# Interface mutations in a minibinder against a DUF4258 protein

The target is a DUF4258 domain-containing protein from Hyphomicrobiales.

Target sequence: MLVPIFTYTQHARDQIALRSLDQAWVERTILAPDAVEPDPRHPDRRRAFRALPERDGRVLRVVYVVRSAATFHGITAFLDRGRRPGTHEILV

Starting binder sequence: SEEERERLKRFVKYYYRKYAEAVKNGQTKLTKSERSTIISLISSMAEIRADSKLRTKFVSAVKRAKTLEDALDTLDYATYEAGLF

This is the structural model for those sequences.
């Protein structure tokens, strides 16, 4: 059983601070997403989505790369506009 | 040009920070000026300018946005798709 390790681009760190996100929300979204899909432009990247109870159910979108079995590299994180818990526009 | 791309990145960072602070301070409504600026930034991104489907998608989303926060989310998405950062 591996302990997850997270690293982030500087851009992702800036987004987390500037949009008043919490790094714990990003990591929860990577580890326990509501939905995951590949990034069509970058096949090594995944897009994870999870509704945040801390933000009134707004959906967090996280783009990340799996480096190894439990090592994740966060590229971007931002809130999906206008979504409510259990609603999605597109997953694939 | 690389010079134009770097200037655009500085403008995107500046307005993104300015508007993100406004959202933190409680602004919900998207003003006409804010909408116009965000559309201009997105339309200046070379990858989006060159792809009419992406341009239509993102510009229409900002035209329809009702809050500053939603317009910023669209700017985030466009910035990612353009590979700007």
């Amino acid at each position: 059983m591996l302990v997850p390790i997270f690293t982030y681009t500087q851009h992702a760190r800036d987004q987390i601070a500037l949009r008043s996100l919490d790094q714990a929300w990003v990591e929860r979204t990577i580890l326990a997403p509501d939905a995951v899909e590949p990034d069509p432009r970058h096949p090594d990247r995944r897009r994870a989505f999870r509704a945040l109870p801390e933000r009134d159910g707004r959906v967090l979108r996280v783009v990340y790369v799996v480096r190894s079995a439990a090592t994740f590299h966060g590229i971007t994180a931002f809130l999906d506009r206008g979504r409510r818990p259990g609603t999605h526009e597109i997953l694939v | 040009s690389e010079e134009e791309r770097e200037r655009l990145k500085r403008f995107v960072k500046y307005y993104y920070r300015k508007y993100a602070e406004a959202v933190k301070n409680g602004q919900t409504k998207l003003t006409k000026s804010e909408r116009s600026t965000i559309i201009s930034l997105i339309s200046s991104m070379a990858e989006i300018r060159a792809d009419s489907k992406l341009r239509t998608k993102f510009v229409s989303a900002v035209k329809r946005a009702k809050t500053l926060e939603d317009a910023l989310d669209t700017l985030d998405y466009a910035t990612y798709e353009a590979g700007l950062f």

All structures and binding effects described here come from computation rather than measurement.

## Helix 5 and the surroundings of target Arg41

Variant 1 introduces p.Arg17Met and p.Tyr77Leu into the binder, whose Arg17 rests on target Leu18 and whose Tyr77 lies against target Arg61 and Phe78. The pair is predicted to be harmless, and the starting design remains the incumbent. Met17 still meets target Leu18 and Leu77 retains target Phe78, so nonpolar side chains may suffice for these contacts.

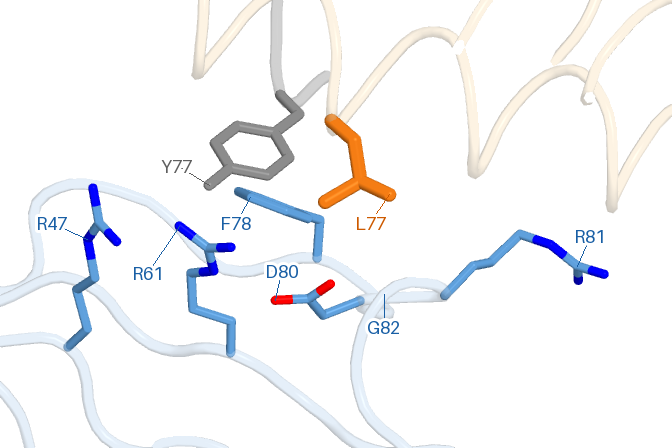
Binder p.Tyr77Leu, with the old side chain gray, the new one orange, and target residues including Arg61 and Phe78 blue. Throughout, dashed lines are the polar contacts of just the one model drawn; the text counts only contacts that most of the models share.

Variant 2 combines p.Glu47Phe and p.Tyr77Asp, replacing a salt bridge to target Arg41 and the ring against target Arg61 and Phe78. It outperforms the incumbent in silico, and both mutations are carried forward. Phe47 finds no stable partner, while Asp77 keeps target Phe78 and forms a salt bridge with target Arg61. That pairing may outweigh the nearby like charge of target Asp80, although neither mutation is tested alone.

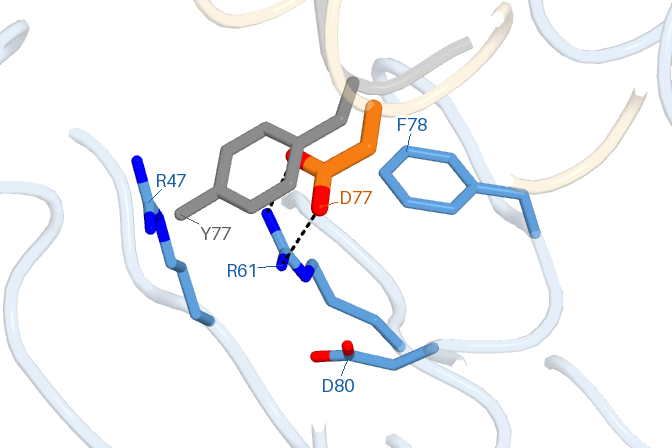
p.Tyr77Asp with target Arg61, Phe78 and Asp80.

Variant 3 carries p.Tyr80Trp and p.Phe85Pro. Binder Tyr80 hydrogen-bonds to target Asp39 and Arg45 and sits against target Val63 and Thr76; Phe85 touches target His11. A large predicted loss follows. Pro85 keeps its contact, but Trp80 loses the hydrogen bond to target Arg45, and salt bridges rearrange elsewhere. The bulkier ring may fit poorly, or proline may distort the binder's end.

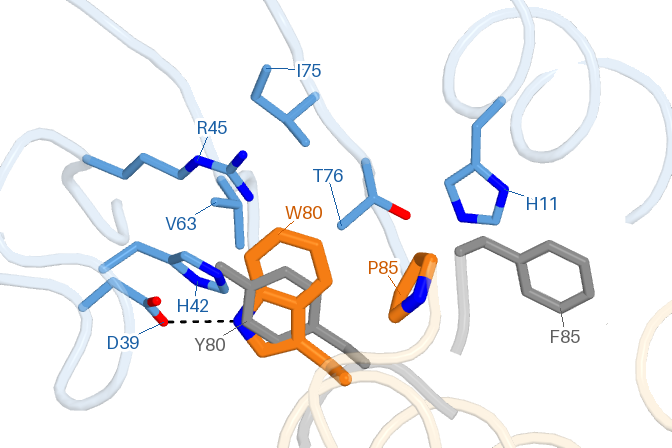
p.Tyr80Trp and p.Phe85Pro with target His11, Asp39, Arg45 and Val63.

Variant 4 makes p.Asp51Asn in a binder loop, at a position without lasting target contact. The mutation is expected to help and joins the incumbent. Asn51 also stays off the target, while binder Phe47 now settles against target Arg41 and binder Arg49 no longer lies near that like charge. The benefit is presumably indirect.

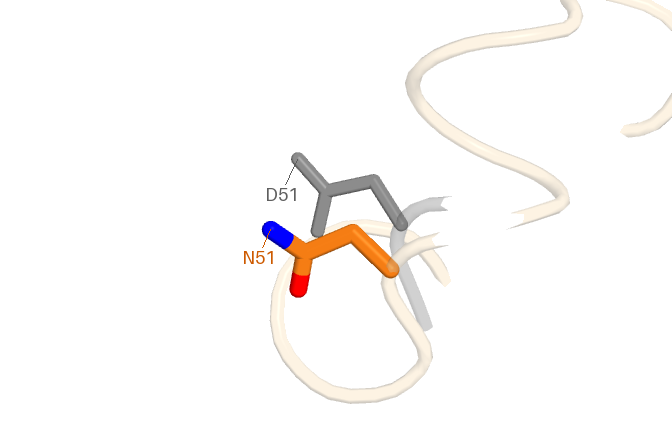
p.Asp51Asn, with no target residue near enough to draw.

Variant 5 combines p.Ala20Arg, p.Tyr80Ser and p.Glu81Tyr. In the binder, Ala20 touches target Leu18, Tyr80 bonds to target Asp39 and Arg45, and Glu81 engages target Arg41 and Arg47. By the model, this variant is far less likely to bind. It cannot be placed reliably, so new contacts are unknown; losing a ring and an acid while adding positive charge could all contribute.

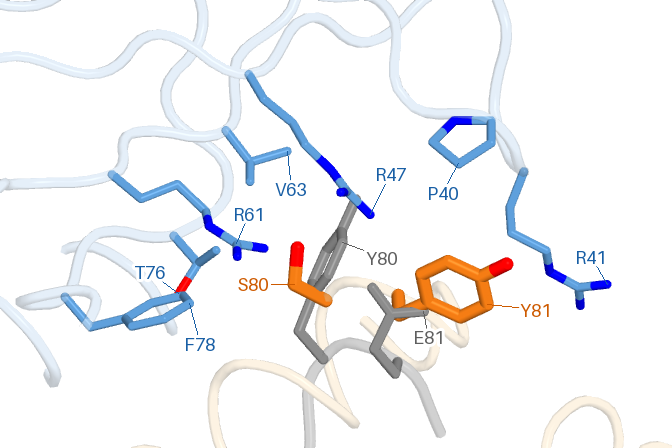
p.Tyr80Ser and p.Glu81Tyr with target Arg41, Arg47, Val63 and Thr76.

## Helix 1 and the acidic face of helix 5

Variant 6 carries p.Tyr16Leu, p.Phe47Lys and p.Lys57Ser. Binder Tyr16 hydrogen-bonds to target Gln15 and Arg19 and touches target Leu18; Phe47 meets target Arg41, and Lys57 lies near target Arg81. Predicted binding is about the same, so the incumbent stands. Leu16 keeps only target Leu18, suggesting that the tyrosine's hydrogen bonds are dispensable here. Ser57 removes one like-charge encounter while Lys47 creates another with target Arg41, and these may cancel.

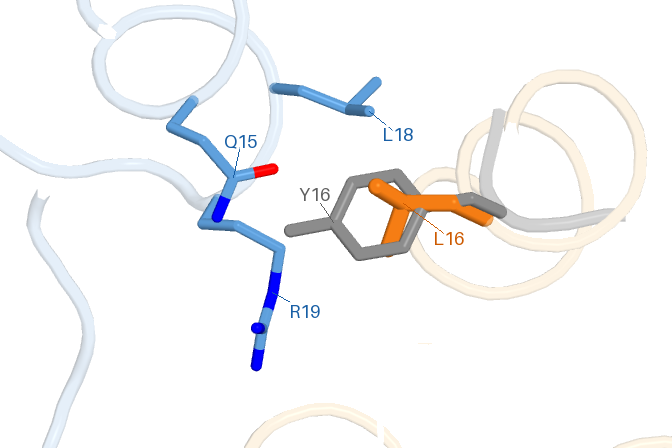
p.Tyr16Leu with target Gln15, Leu18 and Arg19.

Variant 7 brings together p.Phe47Tyr, p.Asp73Ile and p.Glu81Asp. Binder Phe47 touches target Arg41, Asp73 pairs with target Arg19 and Arg58, and Glu81 pairs with target Arg47. The variant underperforms severely in silico. Tyr47 adds a hydrogen bond to target Arg41, but neutral Ile73 and the shorter Asp81 lose those salt bridges, probably the greater cost.

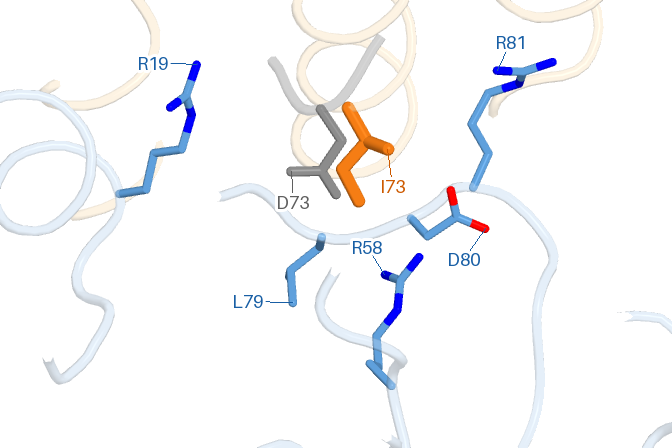
p.Asp73Ile with target Arg19, Arg58, Leu79 and Arg81.

Variant 8 makes p.Glu69Arg, where the binder's glutamate forms salt bridges with target Arg55 and Arg58 and a backbone hydrogen bond to target Arg19. It is predicted to be very harmful. No dependable bound structure emerges, plausibly because the reversed charge repels these arginines.

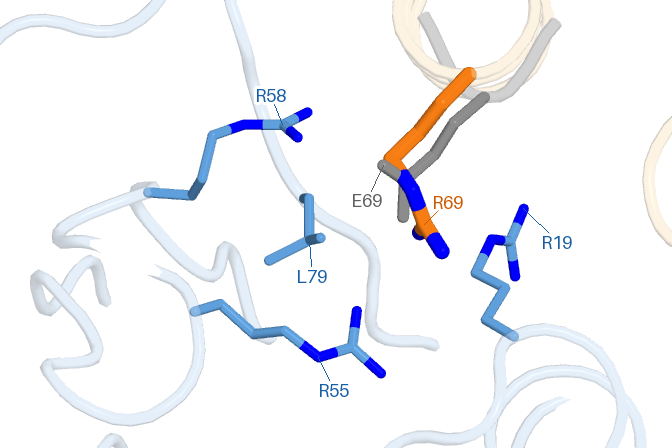
p.Glu69Arg with target Arg19, Arg55 and Arg58.

Variant 9 makes p.Glu81Leu. Binder Glu81 pairs with target Arg47 and bonds through its backbone to target Arg41. The result is a predicted loss. Leu81 keeps the backbone bond and leans on target Arg41, which apparently does not make up for the missing salt bridge.

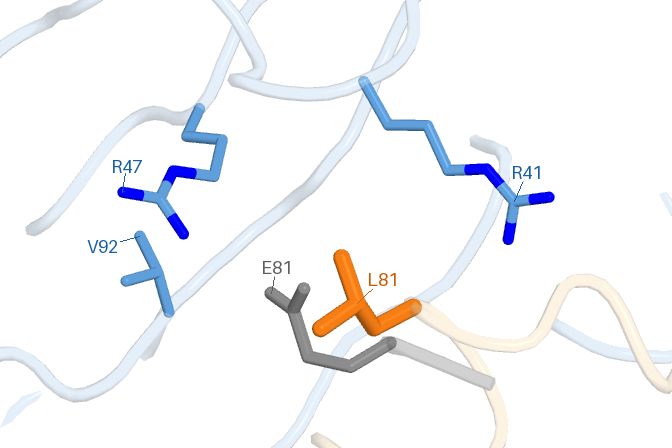
p.Glu81Leu with target Arg41 and Arg47.

Variant 10 couples p.Tyr16Leu with p.Lys24Glu. Both binder residues touch target Leu18; Tyr16 also bonds to target Gln15 and Arg19, and Lys24 to the backbone of target Ala17. Together the mutations are expected to hurt greatly. Leu16 only grazes the target, and Glu24 bonds to target Ser20 instead. Since variant 6 tolerates Leu16, suspicion falls on glutamate, which cannot donate lysine's hydrogen bond, or on the combination.

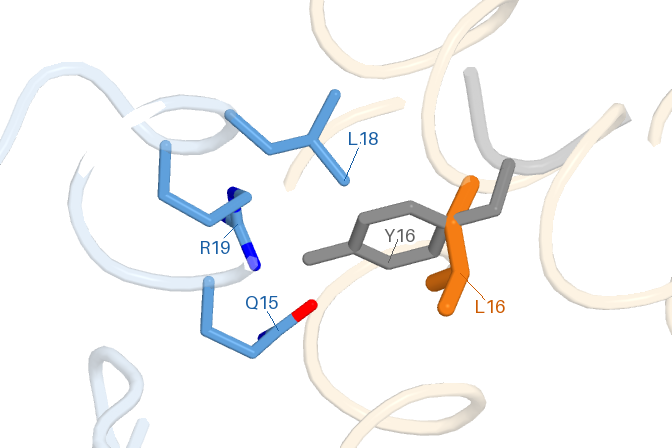
p.Tyr16Leu beside target Gln15, Leu18 and Arg19.

Variant 11 couples p.Tyr16Leu with p.Asp76Glu. Like Tyr16, binder Asp76 hydrogen-bonds to target Gln15; it also pairs with target Arg19 and touches target Phe78. The predicted loss is large. Glu76 keeps these partners, yet Leu16 nearly disengages and binder Lys24 and Phe47 lose their contacts. The longer acid may displace the binder, though its effect is not isolated.

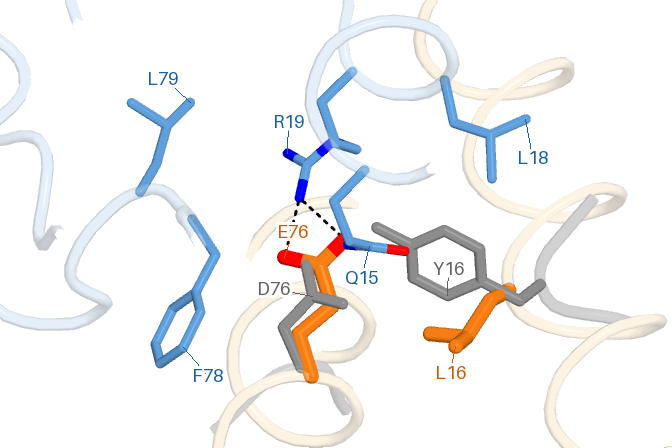
p.Asp76Glu and p.Tyr16Leu with target Gln15, Leu18, Arg19 and Phe78.

Variant 12 carries p.Arg17Phe and p.Asp76Trp. Binder Arg17 rests on target Leu18, while Asp76 engages target Gln15, Arg19 and Phe78. Binding becomes much less likely, by the model. Phe17 preserves its contact. Trp76 bonds to target Thr76 but forfeits the salt bridge to target Arg19, and binder Asp73 loses target Arg58. Lost charge pairing is a likely cause.

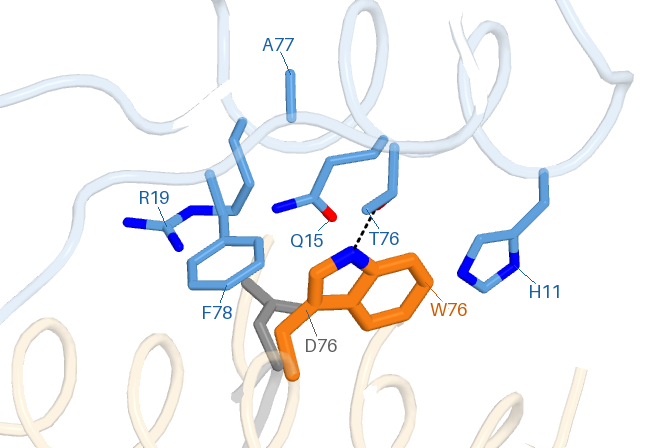
p.Asp76Trp with target Gln15, Arg19, Thr76 and Phe78.

## Around target Leu18 and His11

Variant 13 combines p.Ala20Leu and p.Lys24Glu. Both binder positions touch target Leu18, and Lys24 bonds to the backbone of target Ala17. In silico, the variant underperforms by a wide margin. Leu20 reaches target Leu18 and Arg19, but Glu24 makes only glancing contact, and binder Leu72 leaves target Arg19. The acid at position 24 is again suspect, although added bulk at 20 may contribute.

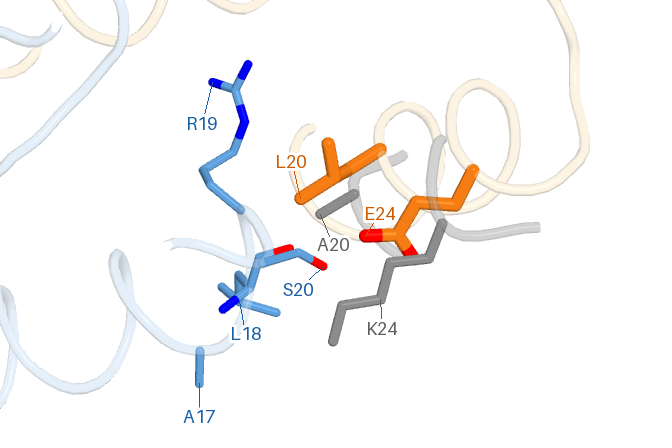
p.Lys24Glu and p.Ala20Leu with target Ala17, Leu18, Arg19 and Ser20.

Variant 14 makes p.Thr79Ile at a binder position with no persistent partner. The change is predicted to be neutral and is not retained. Ile79 brushes target His11, probably too lightly to matter, while binder Tyr16 loses its hydrogen bonds, again without evident cost.

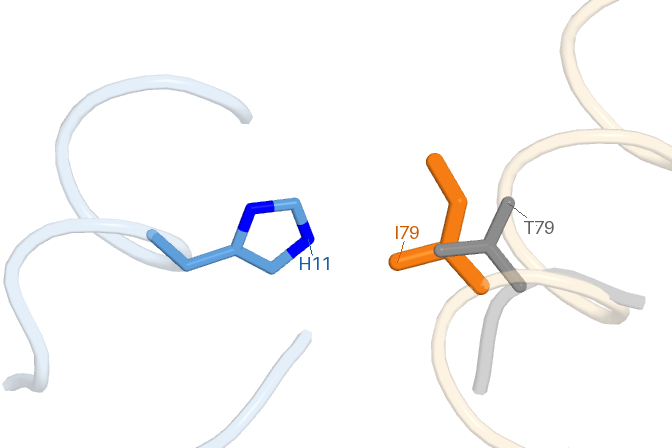
p.Thr79Ile with target His11.

Variant 15 carries p.Val12Ile and p.Lys24Ala. Binder Val12 has no regular target contact, whereas Lys24 engages target Ala17 and Leu18. The pair is expected neither to help nor to hurt, and the incumbent stays. Ile12 remains uninvolved and Ala24 just skims target Ser20. Lysine thus appears dispensable, so the losses with Glu24 more likely reflect the added acid or its companion mutations.

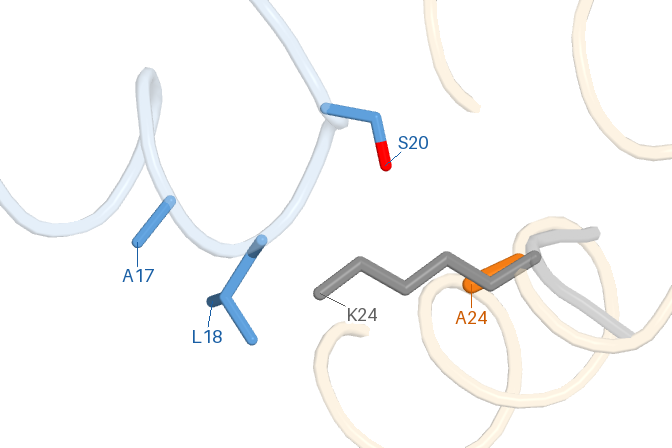
p.Lys24Ala with target Ala17, Leu18 and Ser20.

## Helix 5 and its adjoining loop

Variant 16 makes p.Glu69Ile, replacing the binder's partner for target Arg55 and Arg58. It is predicted to be harmful. Ile69 retains the backbone bond to target Arg19 but neither salt bridge. The loss is milder than with arginine, consistent with charge removal costing less than reversal.

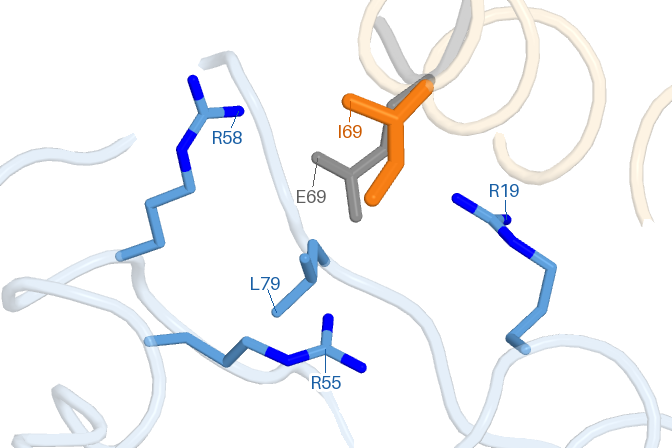
p.Glu69Ile with target Arg19, Arg55 and Arg58.

Variant 17 combines p.Phe11Ile, p.Leu30Ile and p.Gly83Asp. Binder Phe11 and Leu30 lack stable target contacts, and Gly83 scarcely reaches target Arg41. A predicted gain makes this the incumbent. Both isoleucines stay off the interface, while Asp83 forms a salt bridge with target Arg41 and a hydrogen bond to target His42. These bonds offer a plausible explanation, but the three mutations are not separated.

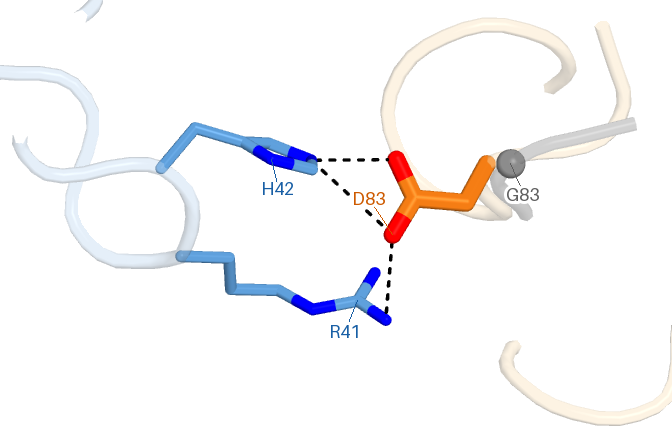
p.Gly83Asp with target Arg41 and His42.

Variant 18 makes p.Asp73Gln. In the incumbent, Asp73 pairs with target Arg19 and Arg81 and touches target Leu79. The mutation is expected to hurt severely. The complex is too uncertain to assign contacts, but a neutral amide presumably cannot replace an acid between arginines, in keeping with variant 7.

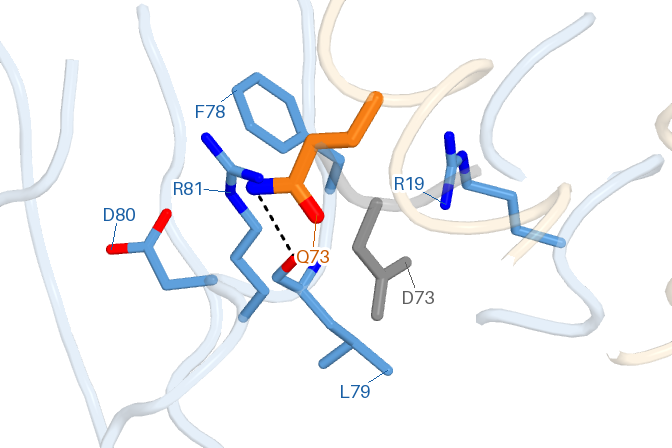
p.Asp73Gln with target Arg19, Leu79 and Arg81.

## The whole interface

The best design is variant 17, which far outperforms the start in silico. It carries p.Phe11Ile, p.Leu30Ile, p.Glu47Phe, p.Asp51Asn, p.Tyr77Asp and p.Gly83Asp.

Final binder sequence: SEEERERLKRIVKYYYRKYAEAVKNGQTKITKSERSTIISLISSMAFIRANSKLRTKFVSAVKRAKTLEDALDTLDDATYEADLF

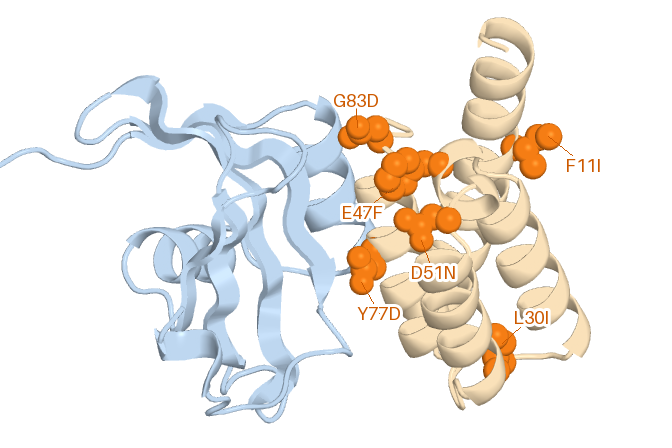
The final complex, with the target pale blue, the binder pale orange and side chains that differ from the start as orange spheres.

The predictions favor an acidic helix 5 facing the target's arginines. Single mutations support binder Glu69 against target Arg55 and Arg58, Asp73 against target Arg19 and Arg81, and Glu81 against target Arg47. Combined mutations suggest keeping a short acid at binder position 76 for target Arg19, and adding acids at 77 and 83 for target Arg61 and Arg41, respectively. They also point to tyrosine at 80, whose ring meets target Val63 and Thr76 while it hydrogen-bonds to target Asp39 and Arg45.

Acid is not favored everywhere: asparagine is preferred at binder position 51, and both variants with Glu24 show large predicted losses. Helix 1 covers target Leu18 and tolerates Leu16, Met17 or Ala24 in some combinations. The predictions argue against neutralizing or reversing the paired acids, enlarging Asp76, replacing Tyr80, or combining Glu24 with other changes near target Leu18.